# A Nanobody Against an OMP Decarboxylase Family Protein: Worked Problems

The target is an orotidine 5'-phosphate decarboxylase / HUMPS family protein from Oenococcus oeni; the sequence shown may be one domain of it.

Target sequence: MKLQAAIDRRSLQETIELAKKLDPIIDIVEIGTSAIKDFGFAALKNLKSEFHHAEILFDIKTNDEGDYEFKSGYKAGADILTVMGAMDLSTLKKTYQVSQDFHRDMFIDLMAMK

Starting nanobody, numbered sequentially along the chain shown: QVQLVESGGGLVQAGGSLRLSCAASGRTYLPVYMGWFRQAPGKERESVAAINIIDDSTHYADSVKGRFTISRDNSKNTVYLQMNSLKPEDTAVYYCAAKLSFRGVGEEYYEYWGQGTQVTVSS

Backbone model:
Amino acid sequence: MKLQAAIDRRSLQETIELAKKLDPIIDIVEIGTSAIKDFGFAALKNLKSEFHHAEILFDIKTNDEGDYEFKSGYKAGADILTVMGAMDLSTLKKTYQVSQDFHRDMFIDLMAMK
Amino acid sequence: QVQLVESGGGLVQAGGSLRLSCAASGRTYLPVYMGWFRQAPGKERESVAAINIIDDSTHYADSVKGRFTISRDNSKNTVYLQMNSLKPEDTAVYYCAAKLSFRGVGEEYYEYWGQGTQVTVSS
């Protein structure tokens, strides 16, 4: 079982510092959706180079534009990106194809739809 | 954290049928692969069947091909194993397992496991 911890709703400096502290301890460091929106990929792009153990997950919760969003997130250093669980498979297939092209990973986020 | 709950096990006569269900729940992620494994007394756990949730491709152990069918419910996060033409050698604890990642093959890549459900096939 992989251990995952989420960092969200903190300053950029606090997010980077906490992520680096968690790196040797857990398997997945998640940068939360609010943090991604607050900072953008540009501010986070160097974080991966500071990691020695954990994978980085950016919880971007893609619901469309999966091709663009996944390419951008992987280029910014994510090992794992999230896509919203959808009844329509087209977005899942697009994000899956991008993840395979980059040799990176994706998780499908469950969202209460009803 | 994904939680898996199996149901549908029981006692059945040889030649009979059972349908196992596995519901994945929790507030986190939809598994991208779900599968069934089984362990008979004194044996190593073995893969039985798996399904890719995105493209619905399936994989089966040779010992169950043509008799077992894995499927899923699109509207519910649930996977089924239809077991037909059951034999005494199918007697085992059946485990549902889930992978969040498309990477890796084999049992060691399944992160989440159910508690198991007993299937007993009498002669």

Every structure and every binding outcome below comes from a structure prediction model; none was measured.

## CDR3 against the target's Y96 and D105

Take the starting design as the template, meaning the best design so far. What happens when a candidate carries R27→Y in CDR1 and F102→M in CDR3?

Prediction: The pair is predicted to be advantageous, and the candidate becomes the template. R27 only grazes the target's L110, whereas Y27 packs against it. F102 packs on the target's Y96 and M106; M102 trades M106 for S99, Q100 and D105, keeps Y96, and its backbone hydrogen-bonds to D105. Nearby, N52 gains a hydrogen bond to Y96. Broader contact may explain the gain, but the two replacements are not separated.

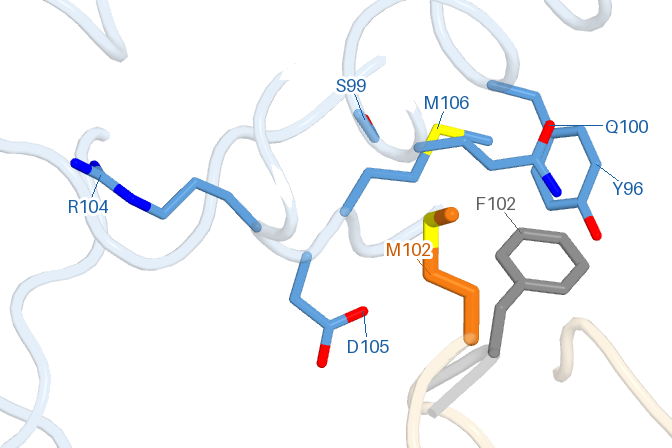
Close-up of F102→M, old side chain gray and new one orange, with the target's Y96, S99, Q100, R104, D105 and M106 in blue. The close-ups each come from a single predicted structure, whose polar contacts are dashed; the text counts only contacts that most of the models share.

Position 102 changes again, this time with a CDR1 partner: Y29→Q/M102→V. How does this candidate compare?

Prediction: It is predicted to be damaging, so the template stays. Y29 hydrogen-bonds to the target's Q4 and packs on F107 and I108; Q29 keeps only the F107 packing. V102 holds on to Y96, D105 and the backbone hydrogen bond, and reaches M106, but loses S99 and Q100. L100 also comes away from F107. A likely reason is that glutamine lacks the aromatic ring that Y29 lays on this nonpolar surface, though the valine may contribute.

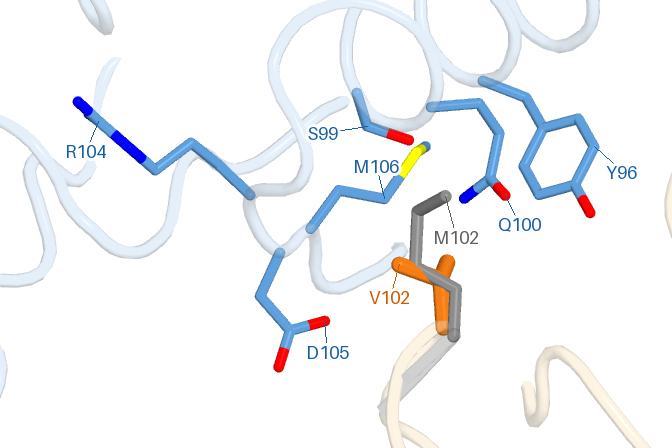
Close-up of M102→V with the target's Y96, S99, Q100, R104, D105 and M106.

Now four replacements arrive together, two in CDR1 and two in CDR3: V32→I/Y33→I/L100→P/S101→F. Do they help?

Prediction: Together they are predicted to be damaging, and the template is kept. I32 packs on the target's M106 and I108, which V32 only brushes, while position 33 has no lasting contact after the change. P100 loses most of L100's hold on F107. S101 hydrogen-bonds to the target's D105; F101 instead packs on K2, I28, I80, D105 and F107. Meanwhile M102 loses S99 and Q100, and R103 loses R104. Perhaps the bulky F101 displaces its neighbors, but no single replacement can be blamed.

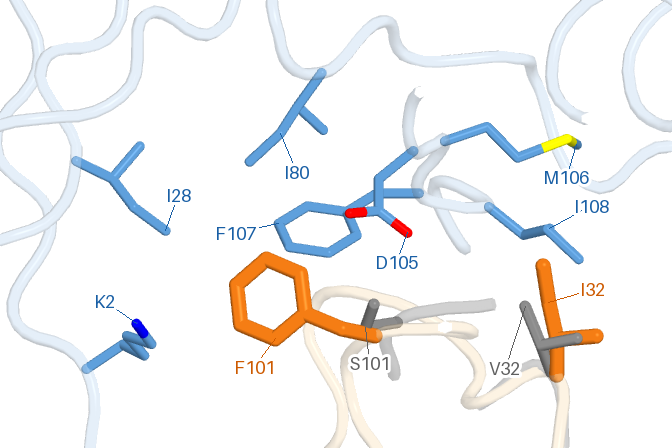
Close-up of S101→F and V32→I with the target's K2, I28, I80, D105, M106, F107 and I108.

## CDR1 along the target's F107 to L110 strand

What if the candidate carries Y27→F/Y29→F in CDR1, I54→Y in CDR2 and R103→Y in CDR3?

Prediction: This set is predicted to be severely damaging, and the template stands. In the template, Y27 packs on the target's L110, Y29 bonds to Q4 and packs on F107 and I108, and I54 packs on K93, Y96 and I108. R103 packs on H103, R104 and D105, and its side chain hydrogen-bonds to the backbone of H103. The model cannot place the new complex with confidence, so there are no replacement contacts to compare and no way to divide the blame.

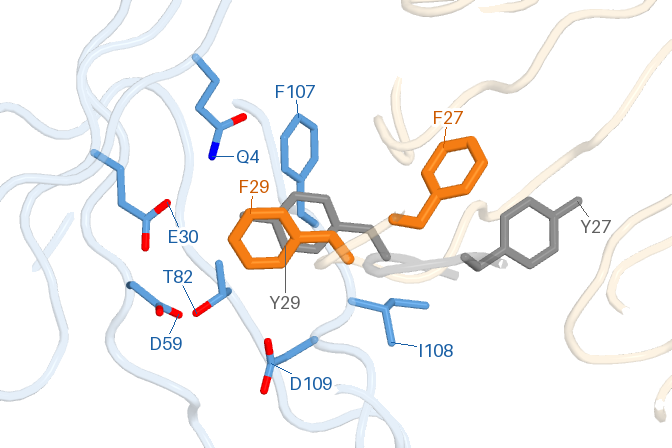
Close-up of Y29→F and Y27→F with the target's Q4, E30, D59, T82, F107, I108 and D109.

A smaller set revisits two of those positions: Y29→F/R103→L. Is it better or worse than the template?

Prediction: Worse, since the pair is predicted to be damaging; the template is unchanged. F29 still packs on the target's F107 and I108 and adds T82 and D109, but its hydrogen bond to Q4 is gone. L103 keeps D105 and gives up H103 and R104. Both replacements remove polar groups, and the lost hydrogen bonds plausibly outweigh the added packing. Which loss costs more remains open.

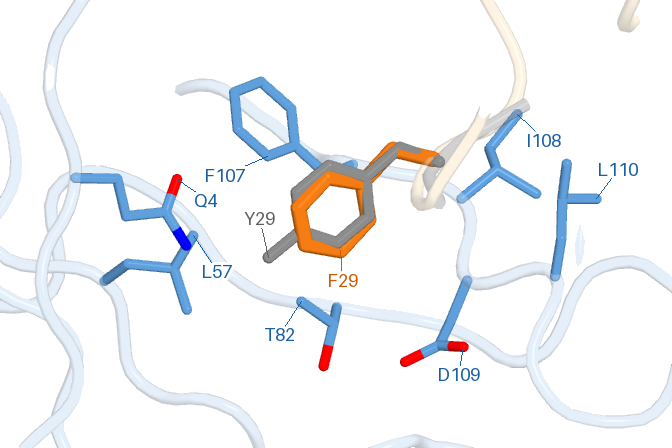
Close-up of Y29→F with the target's Q4, L57, T82, F107, I108, D109 and L110.

Consider L30→M in CDR1 with L100→P in CDR3. What should a reader expect?

Prediction: The candidate is predicted to be tolerated, with no clear change, so the template is not replaced. M30 reproduces what L30 does: a backbone-to-backbone hydrogen bond with the target's I108, and packing on I108 and L110. P100, like L100, packs on F107. Each swap exchanges one nonpolar side chain for another, which probably explains the neutral result.

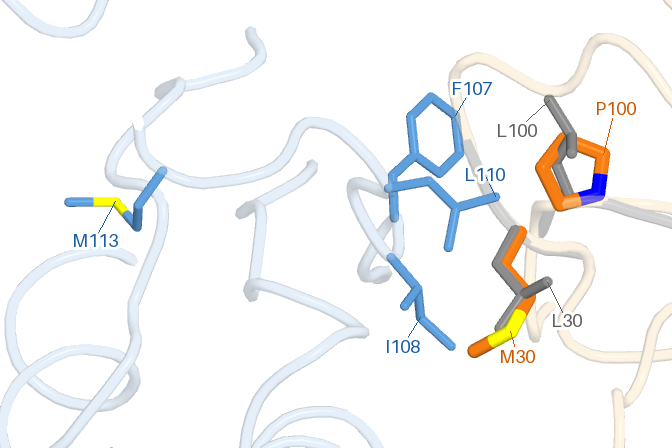
Close-up of L30→M and L100→P with the target's F107, I108, L110 and M113.

Keep that same pair and add one more CDR1 replacement, giving Y27→R/L30→M/L100→P. Does the addition matter?

Prediction: It does. The trio is predicted to be severely damaging, and the template remains. The preceding candidate isolates Y27→R as the difference, at least in this background. Y27 packs on the target's L110; with R27 present, the model finds no pose it trusts, so the new contacts cannot be read. Arginine's charge may suit nonpolar L110 less well here, though that need not hold with other neighbors.

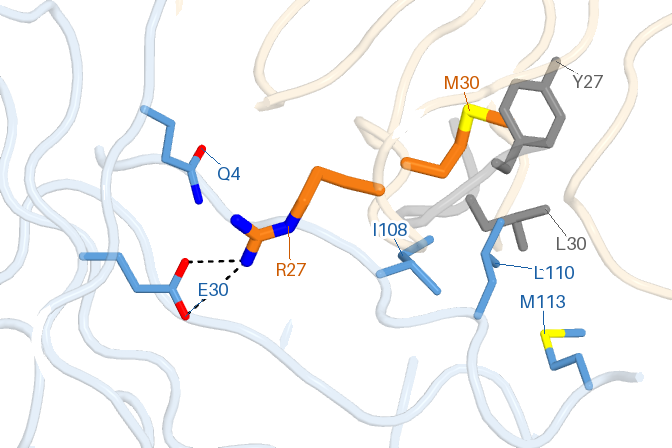
Close-up of L30→M and Y27→R with the target's Q4, E30, I108, L110 and M113.

## CDR3 from position 100 to 102

The next candidate spans all three loops: T28→I in CDR1, D55→S in CDR2, and L100→F/S101→V in CDR3. What is the outcome?

Prediction: The combination is predicted to be severely damaging, and the template holds. T28 shares a backbone-to-backbone hydrogen bond with the target's L110, D55 just grazes Y96, L100 packs on F107, and S101 hydrogen-bonds to D105. None of these can be followed into the new complex, whose placement is uncertain. Valine cannot replace the serine's side-chain hydrogen bond, one possible factor among four replacements.

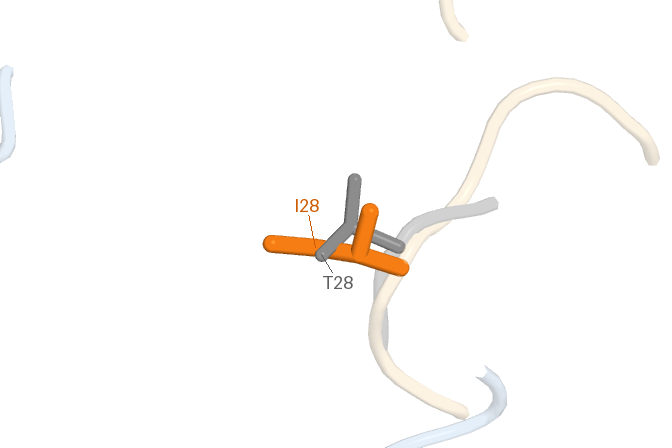
Close-up of T28→I, where no target residue is close enough to be drawn.

What about Y27→R in CDR1, S57→E in CDR2, and M102→F/V105→D in CDR3?

Prediction: These four are predicted to be damaging, so the template stays. R27 loses the steady packing on the target's L110. F102 keeps Y96 and the backbone hydrogen bond to the target's D105, and gains M106, but loses S99 and Q100. V32 now packs on I108. Binder positions 57 and 105 have no lasting target contact before or after. The reduced contact fits the result, but the effect of the two added negative charges cannot be separated.

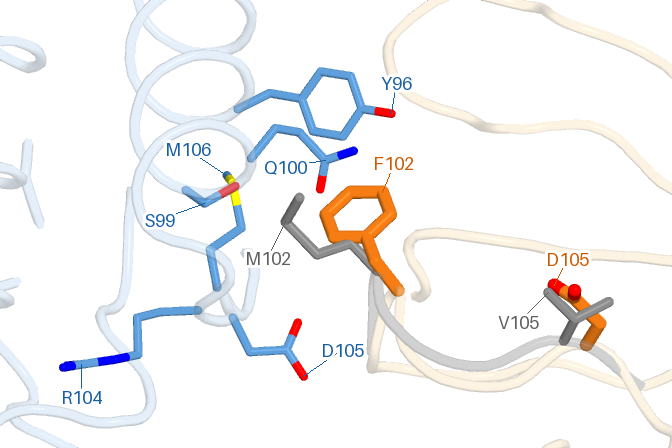
Close-up of M102→F and V105→D with the target's Y96, S99, Q100, R104, D105 and M106.

Two of those replacements return with new partners: Y27→R/L30→M/S101→G/M102→F. How does this candidate fare?

Prediction: This one is predicted to be advantageous and becomes the template. It differs from the starting design only by M30 and G101. R27 packs on the target's L110, and M30 keeps L30's contacts. G101 gives up the hydrogen bond to D105, but R103 gains one through its backbone, and E111 now packs on K2 and bonds to it backbone to backbone. F102 packs on Y96, M106 and I108. On the debit side, N52 and I54 lose their contacts with Y96. Glycine's small size may let CDR3 settle closer, though M30 shares any credit.

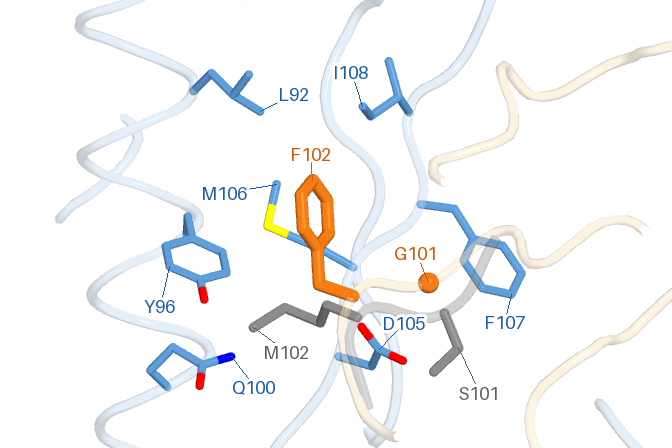
Close-up of M102→F and S101→G with the target's L92, Y96, Q100, D105, M106, F107 and I108.

## Around the target's Q4 and F107

Both replacements in the next candidate introduce positive charge: Y29→R in CDR1 and L100→K in CDR3. Is that useful here?

Prediction: The pair is predicted to be damaging, and the template is kept. R29 forms a salt bridge with the target's D109 and still packs on F107, but loses I108 and the hydrogen bond to Q4. K100 bonds to Q4 itself and stays on F107. N52 and I54 regain Y96, while R103 lets go of H103. One inference is that charged side chains suit the nonpolar F107 surface less well than the aromatic and aliphatic ones they replace, even with new polar partners.

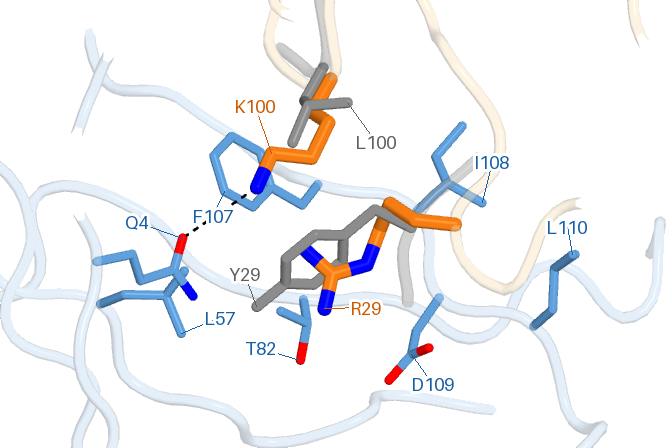
Close-up of Y29→R and L100→K with the target's Q4, L57, T82, F107, I108, D109 and L110.

Now S57→R in CDR2 joins L100→P/G101→S in CDR3. What follows?

Prediction: The trio is predicted to be severely damaging; the template does not move. S57 has no steady target contact, L100 packs on the target's F107, and G101 lies lightly against D105, M106 and F107. The model is not confident in any new arrangement. L100→P is tolerated earlier beside L30→M, so proline alone is a weak suspect, but the contacts do not settle the cause.

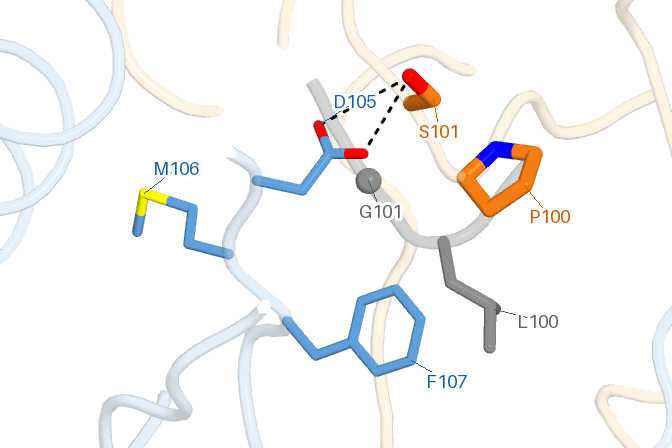
Close-up of L100→P and G101→S with the target's D105, M106 and F107.

Next come four conservative-looking replacements: T28→S/M30→L in CDR1 and L100→I/G101→S in CDR3. Are they as mild as they look?

Prediction: No; together they are predicted to be severely damaging, and the template stays. S28 and L30 keep their backbone hydrogen bonds to the target's L110 and I108, and I100 stays on F107. S101 even gains a hydrogen bond to D105. Against that, R103 loses its backbone hydrogen bond to D105, and E111 loses K2. Those losses point the right way but do not fully explain so large a drop.

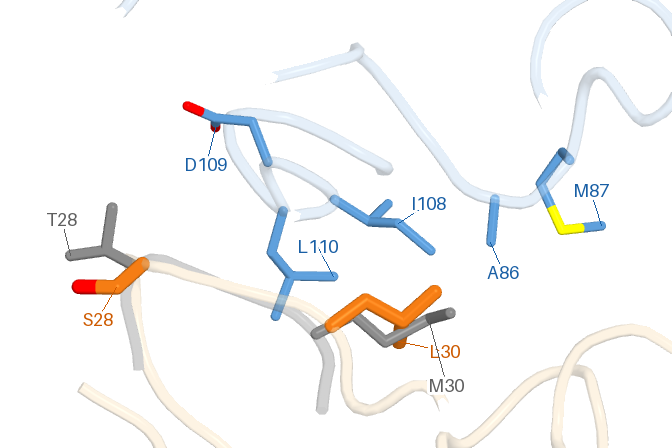
Close-up of M30→L and T28→S with the target's A86, M87, I108, D109 and L110.

## CDR1 near the target's L110 to M113

What does R27→M/M30→Y do, with both changes in CDR1?

Prediction: The pair is predicted to be tolerated, about level with the template, which is therefore kept. M27 touches the target's L110 only lightly, where R27 packs on it. Y30 retains the backbone hydrogen bond with I108 and the packing on I108 and L110, and adds M113. The weaker contact at one position may offset the extra one at the other.

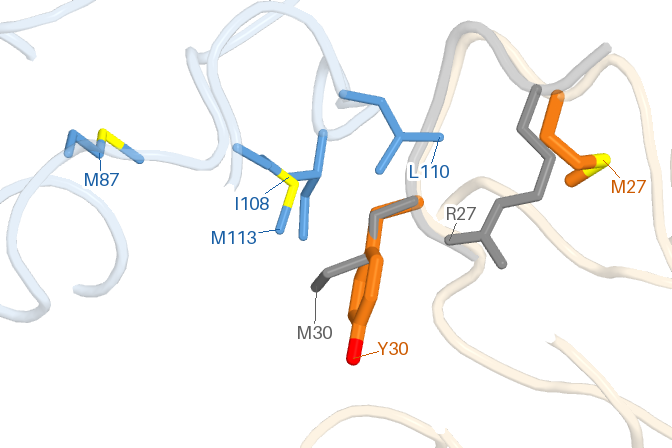
Close-up of M30→Y and R27→M with the target's M87, I108, L110 and M113.

L100→P comes back, now with Y33→I in CDR1. Does the new partner change its fate?

Prediction: The pair is predicted to be advantageous and becomes the template. P100 packs on the target's F107 just as L100 does, which suits a nonpolar side chain. Position 33 has no steady target contact either way, so any benefit from I33 would be indirect. V32 gains I108, and N52 and I54 recover Y96, while Y29 and F102 leave I108 and E111 loses its backbone hydrogen bond with K2.

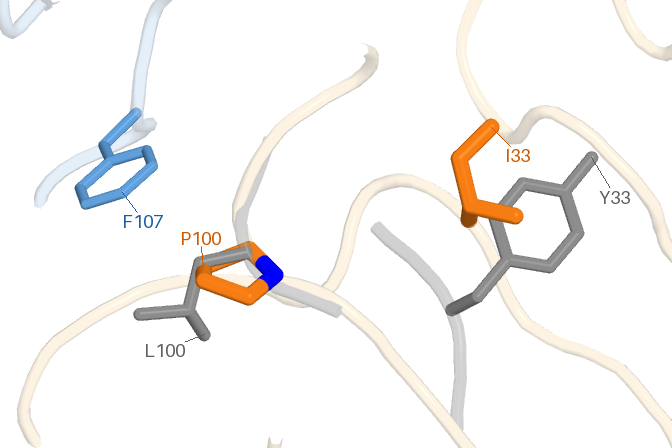
Close-up of L100→P and Y33→I with the target's F107.

Three aromatic side chains enter CDR1 and an aliphatic one enters CDR2: R27→W/T28→Y/M30→F/N52→I. What is the result?

Prediction: This set is predicted to be severely damaging, and the template stands. W27 packs on the target's L110, and positions 28 and 30 keep their backbone hydrogen bonds. The clearer losses lie elsewhere: I52 cannot replace N52's hydrogen bond to Y96, and R103 swaps H103 and R104 for a salt bridge with the target's E55. The missing polar contact at position 52 is a plausible contributor, not a proven cause.

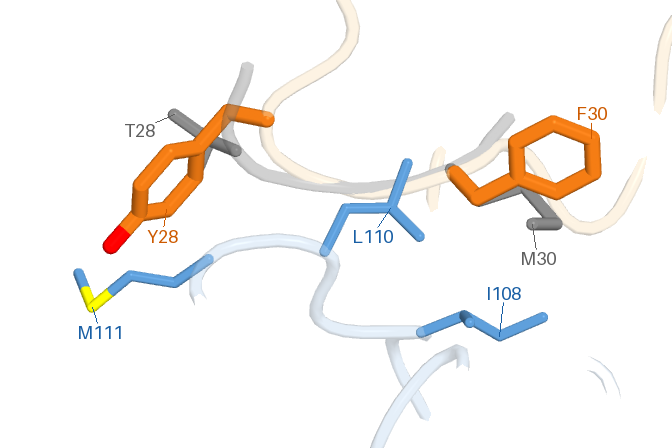
Close-up of T28→Y and M30→F with the target's I108, L110 and M111.

Finally, R27→M/T28→G in CDR1 is combined with Y109→N in CDR3. Where does this candidate land?

Prediction: It is predicted to be advantageous and replaces the template. M27 packs on the target's M111 and A112, where R27 only skims L110. G28 keeps the backbone hydrogen bond with L110, and N109 touches K2 as lightly as Y109 did. G26 gains a backbone hydrogen bond with M113, P31 packs on M113, and Y29 adds D109. Methionine's nonpolar side chain plausibly suits this stretch, but the three replacements are not tested apart.

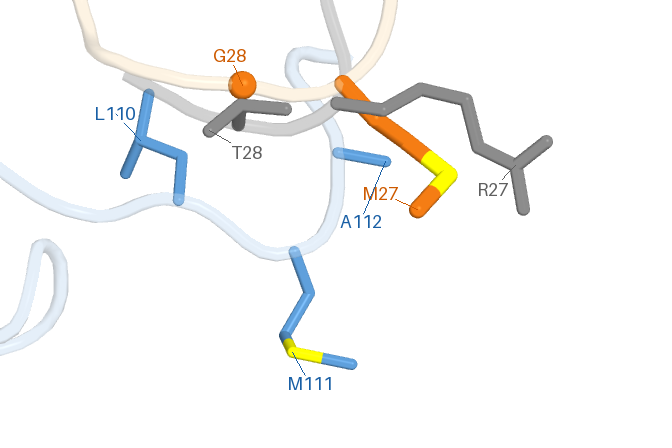
Close-up of T28→G and R27→M with the target's L110, M111 and A112.

## The final complex

That last candidate is the best design overall, and it is predicted to be strongly advantageous over the starting one. It carries R27→M/T28→G/L30→M/Y33→I/L100→P/S101→G/Y109→N.

Final design: QVQLVESGGGLVQAGGSLRLSCAASGMGYMPVIMGWFRQAPGKERESVAAINIIDDSTHYADSVKGRFTISRDNSKNTVYLQMNSLKPEDTAVYYCAAKPGFRGVGEENYEYWGQGTQVTVSS

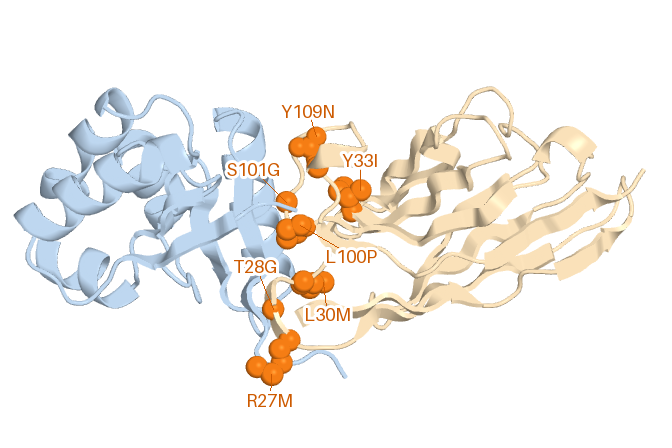
The whole final complex, target pale blue and binder pale orange, with side chains that differ from the start as orange spheres.

## What this target wants from a binder

The predictions favor a CDR1 that runs along the target's I108 to M113 through backbone hydrogen bonds, with nonpolar side chains on top. Position 30 accepts leucine, methionine or, in one tolerated pair, tyrosine. Position 27 depends on its neighbors: tyrosine, arginine and methionine each appear in a favored design. Position 28 needs little side chain, and glycine appears in the best design.

Tyrosine at 29 is worth keeping, since it joins a hydrogen bond to Q4 with packing on F107. Glutamine, phenylalanine and arginine there all appear in damaging candidates, though never alone. Position 100 favors a compact nonpolar residue against F107, with proline in the best design. At 101, glycine is favored over serine, valine or phenylalanine, again only in combinations. Position 102 favors a large nonpolar side chain against Y96, either phenylalanine or methionine. Arginine at 103 reaches H103, R104 and D105, and both attempts to replace it come out worse, alongside other changes. In CDR2, asparagine at 52 and isoleucine at 54 serve Y96.

The predictions advise against trading Y29's mixed character for pure grease or pure charge, adding bulk at 101, and changing many contact positions at once. They also caution that a preserved or added contact does not guarantee a better design.